Swapping side chains on a minibinder against a Bacteroidales acyltransferase

The surface this binder covers is a mostly hydrophobic patch on a Bacteroidales acyltransferase, formed by helices near the N-terminus and neighboring loops, with a lysine among the greasy side chains. The 81-residue minibinder lays two helices and their connecting loop across it. Nothing here was measured: structures and binding effects alike are computational predictions.

Target: MIVELKHYILGLIMKVPFHFVRNIFINPFLGHRGDNVELCKDVEIRIPGNIYIGNNTTINKDTLLDGRGGKIIIGNCVDIAQEVRIWTLQHDYNSTDYKAVGNDVKIEDYAWIASRCTILPGVRIGKGAVVATGAVVTKDVLDYTVVGGIPARKIGVRNRDLTYKLGNQRWFH

Starting binder: DDRRRDDGRDDRDEAMRAYFLLFVLALEALERALQQHPSSSDEDGLSDERFLSAAREAKRNAEKQFGFDPDDARRELRRRE

The two are predicted to dock like this:
């Protein structure tokens, strides 16, 4: 069907190995794209019109941005590592008709989501928060808080004086 | 045929241009298909109007980056059998 073709071509764009090609073709489809955004190879974007990305933000390879259930709103200077799963849609296990339920996900400025994390629908990741590798986040994360585990729990705090003034100094970490 | 290689850079540039052409032509084909067979707008906010607007912007950006006209490229592709 033509609707599947729209989705299919967007998927093919993200498999291109050259980031300049990916950016040129995918960026106009996003709900919003700020300056200096890096969407790495094999990022899977479902419903890109629901994906909003601020400035100086990197989203690393093999990460899923599933906007089928709501908006994914990503702030400035956000680092989303490899193989992260961000969901905005789930099903009500207790409905008789397997009803889909959608909720937005918000990831505030300077948040750092480490590799292989899962973010469930409706979660807000606070400004400067850190989600440690492999965590499953089921509840909001407070500003400048480090969480980890399954389900994620607070395991620390982060320095509030975060200033990435040269844009890319914190990206390669 | 401009088969000159030095350090693999020319091959990379050729591959990038091929990807640009491929996706410009694919988006144009999909634009025509959507104009003749409009899809329902109940596909989670990826309406035909928003898709077409974004596809045109993507094509325009690709043309600017590599200085090619997809209409000329399409005509040239047909002439080469």
């Amino acid at each position: 069907m033509i609707v599947e073709l729209k989705h299919y071509i967007l998927g093919l764009i993200m498999k291109v190995p050259f980031h300049f090609v990916r950016n040129i073709f995918i960026n106009p489809f996003l709900g919003h794209r700020g300056d200096n955004v890096e969407l790495c190879k094999d990022v899977e974007i479902r419903i890109p019109g629901n994906i909003y990305i601020g400035n100086n933000t990197t989203i690393n390879k093999d990460t899923l941005l599933d906007g089928r259930g709501g908006k994914i709103i990503i702030g400035n200077c956000v680092d989303i590592a490899q193989e992260v799963r961000i969901w905005t849609l789930q099903h009500d296990y207790n409905s008789t008709d397997y009803k889909a339920v959608g909720n937005d996900v918000k990831i505030e400025d300077y948040a750092w989501i480490a590799s292989r994390c899962t973010i469930l629908p409706g979660v807000r990741i606070g400004k400067g928060a850190v989600v440690a590798t492999g965590a499953v986040v089921t509840k909001d994360v407070l500003d400048y808080t480090v969480v980890g585990g399954i389900p994620a729990r607070k395991i620390g705090v982060r320095n509030r004086d975060l200033t990435y003034k040269l844009g890319n100094q914190r990206w390669f970490h | 045929d401009d088969r000159r290689r030095d350090d693999g850079r020319d091959d990379r540039d050729e591959a990038m241009r091929a990807y640009f052409l491929l996706f410009v032509l694919a988006l144009e084909a999909l634009e025509r298909a959507l104009q003749q067979h409009p899809s329902s707008s109940d596909e989670d906010g990826l309406s035909d109007e928003r898709f077409l607007s974004a596809a045109r912007e993507a094509k325009r950006n690709a043309e600017k980056q590599f200085g090619f006209d997809p209409d000329d490229a399409r005509r040239e592709l047909r002439r080469r059998e």

Every swap is in the binder. Each variant is built on and compared with the baseline, meaning the best design so far.

1. If R50Y is made, the binder is predicted to bind better. R50, in helix 2, only grazes target G49. Tyrosine packs against target F29 and G49 and hydrogen-bonds to the F29 backbone, so a ring with a polar tip seems to suit this spot. R50Y joins the baseline.

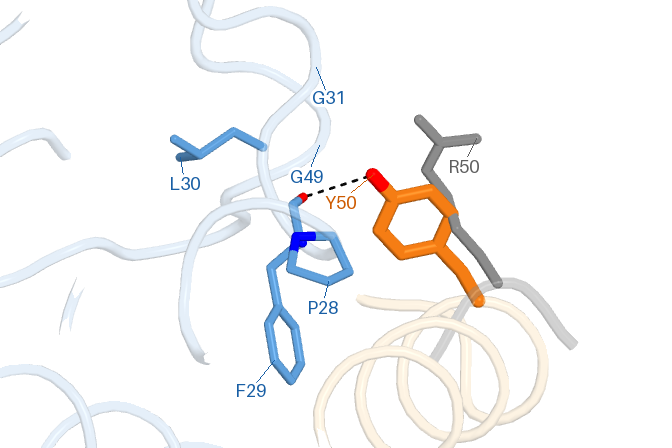
R50Y near target F29 and G49, with the old side chain gray, the new one orange and target residues blue. Each close-up shows one of several predicted models, with close polar atoms joined by dashes; the text follows the consensus of the predictions, so the two can differ.

2. L22Y/A58W makes predicted binding far worse. L22, in helix 1, rests on target L12, and A58, in helix 2, on target F25 and P28. The variant has no reliable pose. Tryptophan may overfill the alanine's space, but the two swaps cannot be separated.

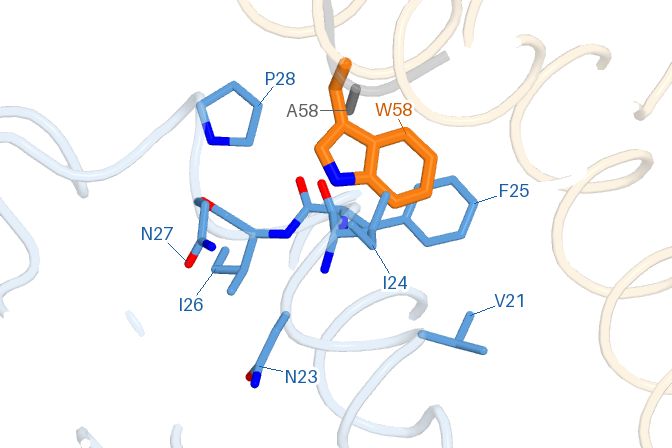
A58W, overlaid on the earlier pose, with target I24, F25 and P28.

3. With A33E, the modelled binder holds on about as tightly. A33, in helix 1, only brushes target M1, I2 and L5, and glutamate brushes just I2. The position looks peripheral enough to tolerate a charge. The baseline stays.

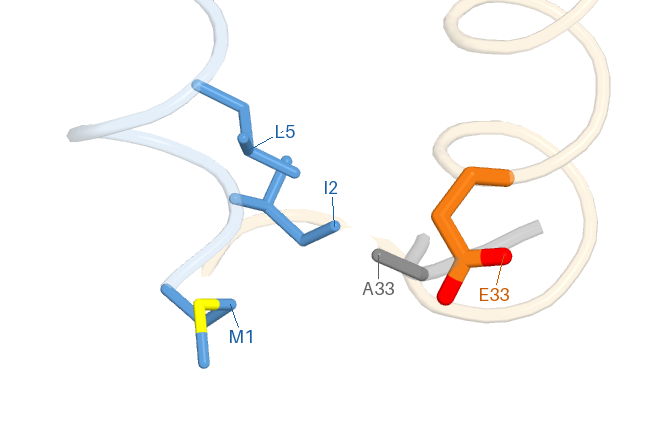
A33E beside target M1, I2 and L5.

4. Between the baseline and L46W/E57I, the prediction favors the baseline by far. Loop residue L46 has a backbone hydrogen bond to target K6, whereas tryptophan bonds to the target's I45 backbone and packs on its L10, I26, I45 and P48. In helix 2, position 57 moves from target P28 to I24 and F29. The pose shifts, and binder Y50 trades its bond to the target's F29 backbone for one to F25. The new hydrophobic contacts apparently do not repay the rearrangement.

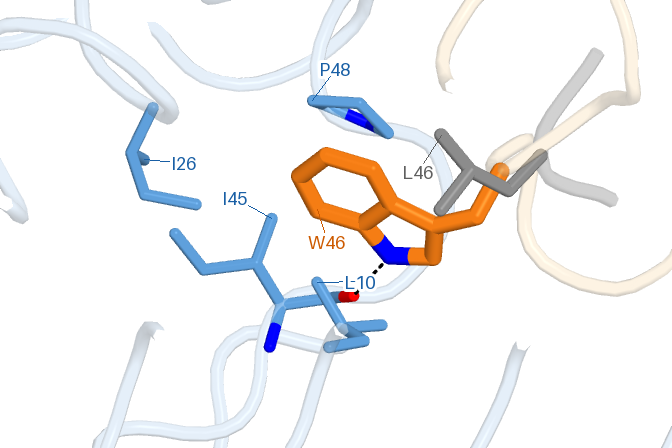
L46W with target L10, I26, I45 and P48, the old binder overlaid on the new pose.

5. If A29P/D48Y is made, binding is expected to be far weaker. A29 hardly reaches target L5, while D48, in helix 2, forms a salt bridge with target K6. No dependable pose emerges. Tyrosine cannot supply the negative charge and proline tends to break helices, so either could be responsible.

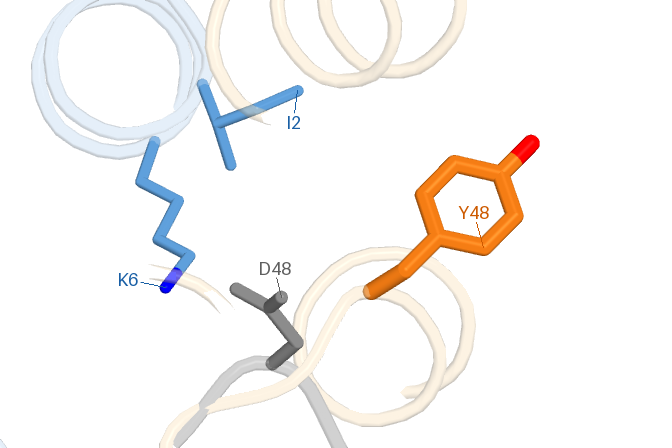
D48Y, overlaid on the earlier pose, with target I2 and K6.

6. M16Q/F23I/L30A improves predicted binding. All three sit in helix 1. Glutamine keeps methionine's contacts with target F18 and V21. Isoleucine at 23 keeps target I13 and F25, gives up I9 and adds L12 and V16. Alanine at 30 keeps target L5 and exchanges I2 and K6 for I9. Smaller side chains may let the helix seat better, though no single swap can be credited. All three are carried forward.

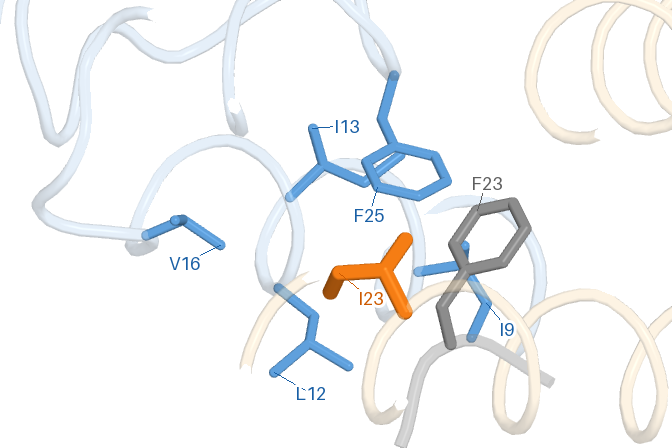
F23I among target I9, L12, I13, V16 and F25.

7. With F51M/A55V, the binder is predicted to bind far less tightly. In helix 2, F51 packs against target K6, I9 and F29, while A55 just grazes F29. The variant cannot be placed with confidence. Flexible methionine may be a poor stand-in for the ring, or valine may crowd the helix.

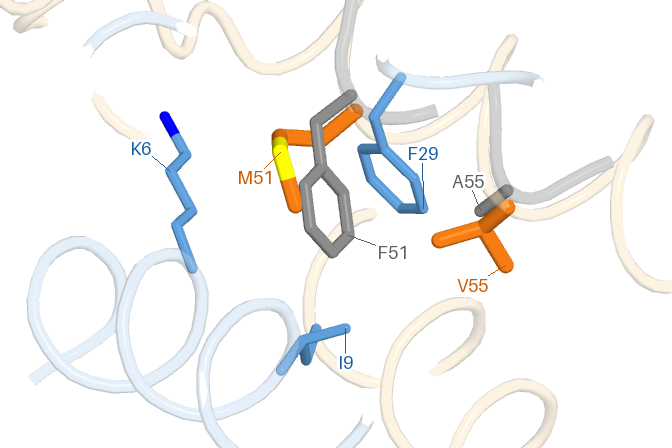
F51M and A55V with target K6, I9 and F29.

8. Of the baseline and A58D, the baseline is by far the better predicted binder. Alanine lies against target F25 and P28, and with aspartate the pose becomes uncertain. This swap stands alone, and it probably forces a larger, charged group into a snug nonpolar spot.

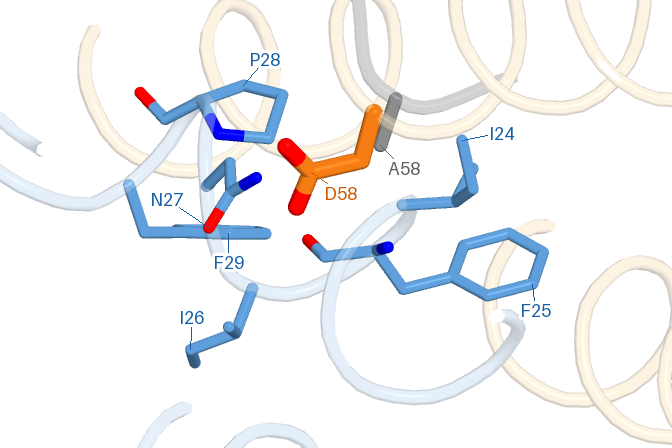
A58D, overlaid on the earlier pose, with target F25, P28 and F29.

9. If D44E/L46E is made, predicted binding stays about the same. Loop position 44 goes from grazing target V3 and H7 to grazing V3, I47 and R68. Glutamate at 46 loses leucine's packing on target K6 and L10 but keeps P48, adds I47 and bonds to the G49 backbone. Its own backbone still bonds to target K6, which may matter more than the side chain. Neither swap is kept.

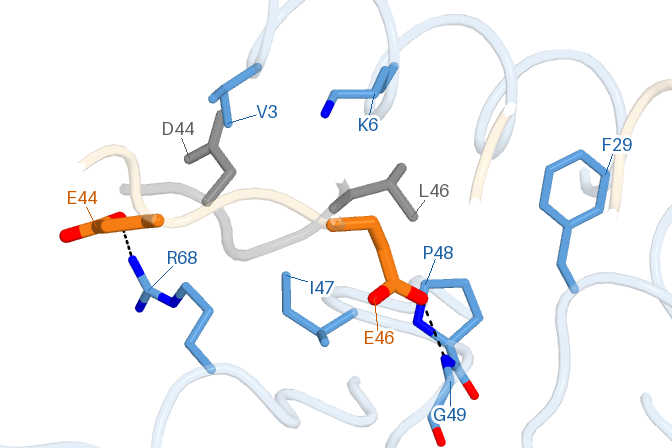
D44E and L46E with target V3, K6, I47, P48, G49 and R68.

10. D44W/A58Y/N61I makes computed binding far worse, leaving no trustworthy pose. D44 only skims target V3 and H7, and N61, in helix 2, skims target I24 and P28. A58 sits directly on target F25 and P28, so tyrosine there is the natural suspect, although the other swaps may contribute.

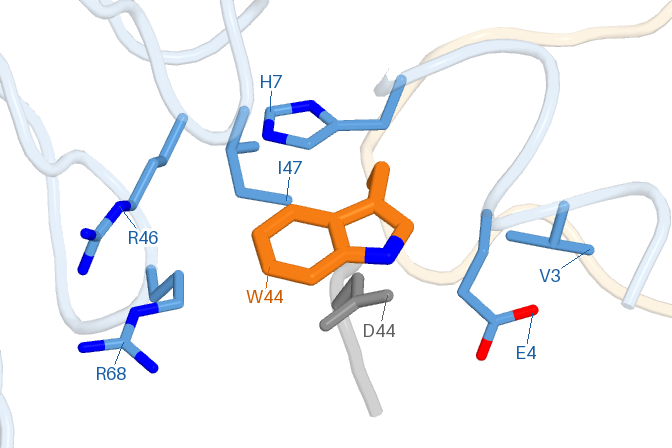
D44W near target V3, H7, I47 and R68.

11. With Y50F/F51L/Q65Y, the modelled binder holds far less tightly and has no convincing pose. Phenylalanine at 50 lacks the hydroxyl for bonding to the target's F29 backbone. Leucine removes the ring that met target K6, I9 and F29. Tyrosine adds bulk where Q65, late in helix 2, lay on target F20 and I24. Any of these could be costly.

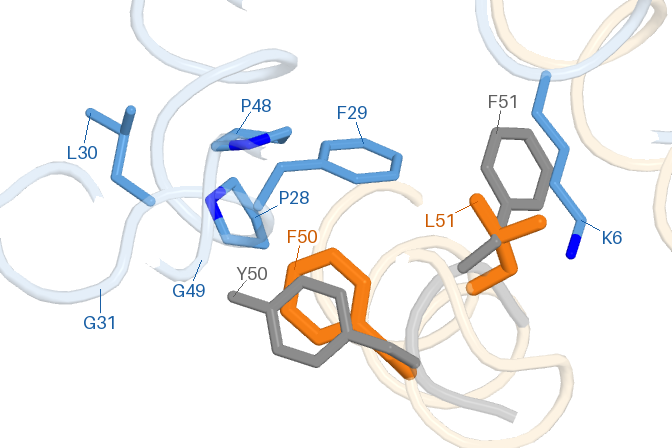
Y50F and F51L with target K6, F29 and G49.

12. Between the baseline and A58N, the baseline is expected to bind far better. Asparagine keeps alanine's contacts with target F25 and P28 and even adds a hydrogen bond to the F25 backbone, so the contacts alone do not explain the loss. Every replacement tried here is bigger than alanine, which suggests a lack of room.

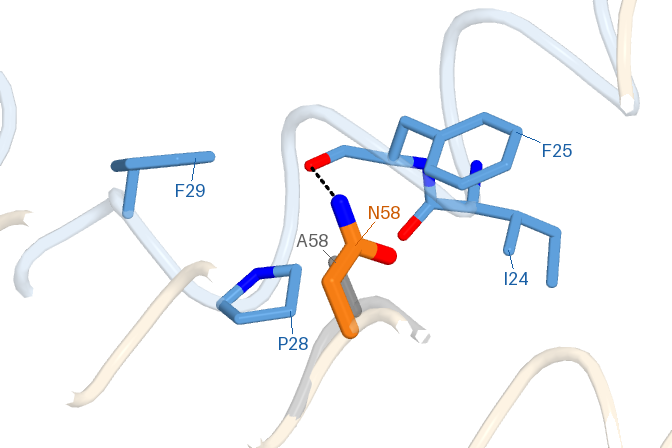
A58N with target I24, F25, P28 and F29.

13. If A33S is made, the binder should bind about equally well, as predicted. Serine brushes target I2 and L5 just as alanine does, again suggesting that little depends on this position. Alanine stays.

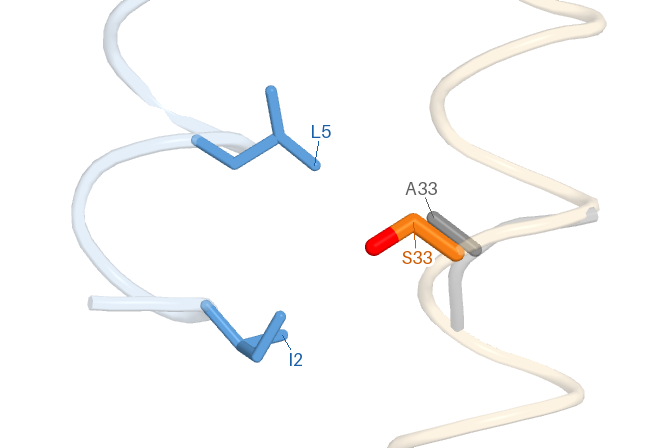
A33S beside target I2 and L5.

14. F51Y/A55V weakens predicted binding. Tyrosine keeps phenylalanine's contacts with target K6 and F29 but loses I9. Valine now packs on target F29, which alanine only grazed, and binder A58 loses target P28. The drop is smaller than with F51M/A55V, suggesting that a ring at 51 helps. The cost of A55V itself remains unknown.

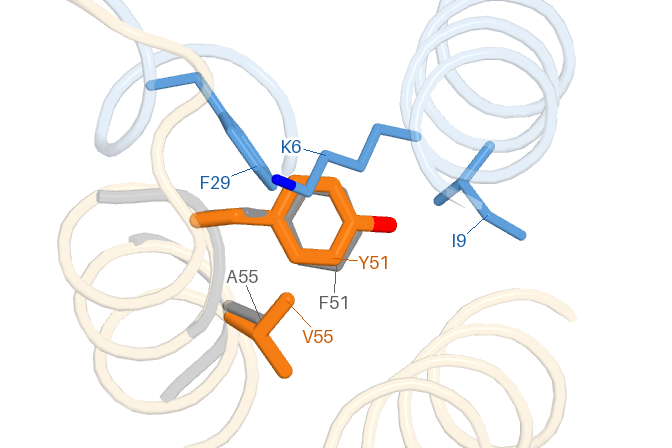
F51Y and A55V with target K6, I9 and F29.

15. With F20I/L46P, modelled binding is about as tight. In helix 1, isoleucine keeps phenylalanine's contacts with target V21 and F25 but loses I24, while binder F66 picks up V21. Proline loses leucine's packing on target L10 and P48 yet retains both packing and the backbone bond with K6. The swaps could be neutral or could cancel out, and the baseline is unchanged.

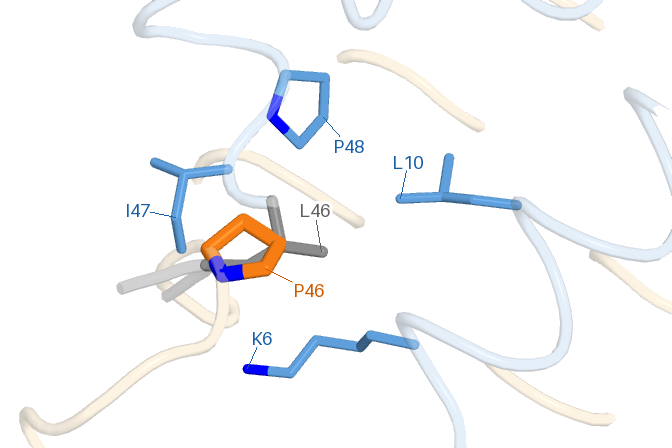
L46P with target K6, L10, I47 and P48.

16. Of the baseline and F20I/L34I, the better predicted binder is the variant. I20 again meets target V21 and F25 without I24. At 34, late in helix 1, isoleucine keeps leucine's contact with target K6 but drops I2. These lost contacts do not explain the gain, and neither swap was tried alone. Both are kept.

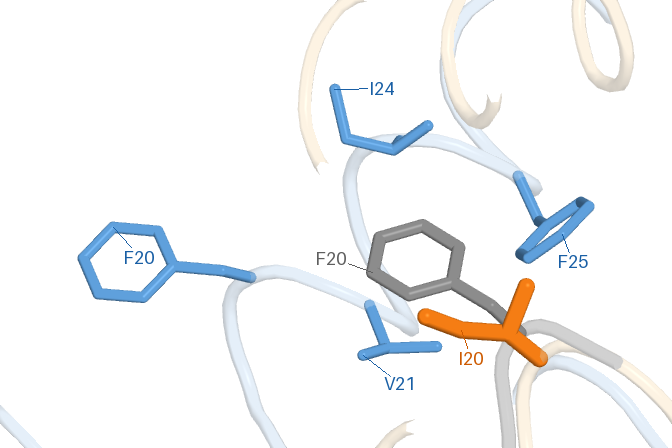
Binder F20I with target F20, V21, I24 and F25.

The best design overall carries M16Q/F20I/F23I/L30A/L34I/R50Y. It is predicted to bind far better than the start, with a confidently modelled interface.

Final binder: DDRRRDDGRDDRDEAQRAYILLIVLALEAAERAIQQHPSSSDEDGLSDEYFLSAAREAKRNAEKQFGFDPDDARRELRRRE

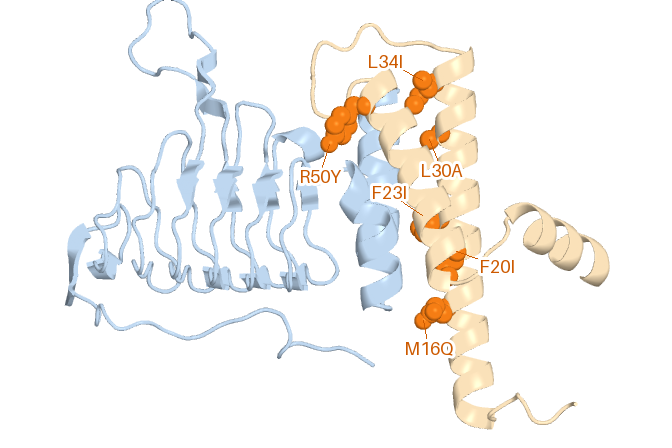
The final complex, with the target pale blue, the binder pale orange and side chains that differ from the start as orange spheres.

So what does this target want? Along helix 1, the predictions favor modest aliphatic side chains: binder I20, I23, V24 and L27 around target F25, A30 against target L5 and I9, and I34 against target K6. Binder Q16 and Y19 cover the target's F18 region.

In helix 2, they favor tyrosine at 50, reaching the backbone of target F29 and L30, and alanine at 58, against target F25 and P28. These have the clearest support. Phenylalanine at 51 and the D48 salt bridge to target K6 also look worth keeping, though both were only changed alongside other residues. The loop's backbone bond from position 46 to target K6 persists with leucine, glutamate or proline, and position 33 is forgiving.

The predictions argue against anything bigger than alanine at 58, proline within helix 1, and bulky additions that shift the pose, with the last two inferred from combined swaps. Extra contacts alone do not make a better predicted binder here.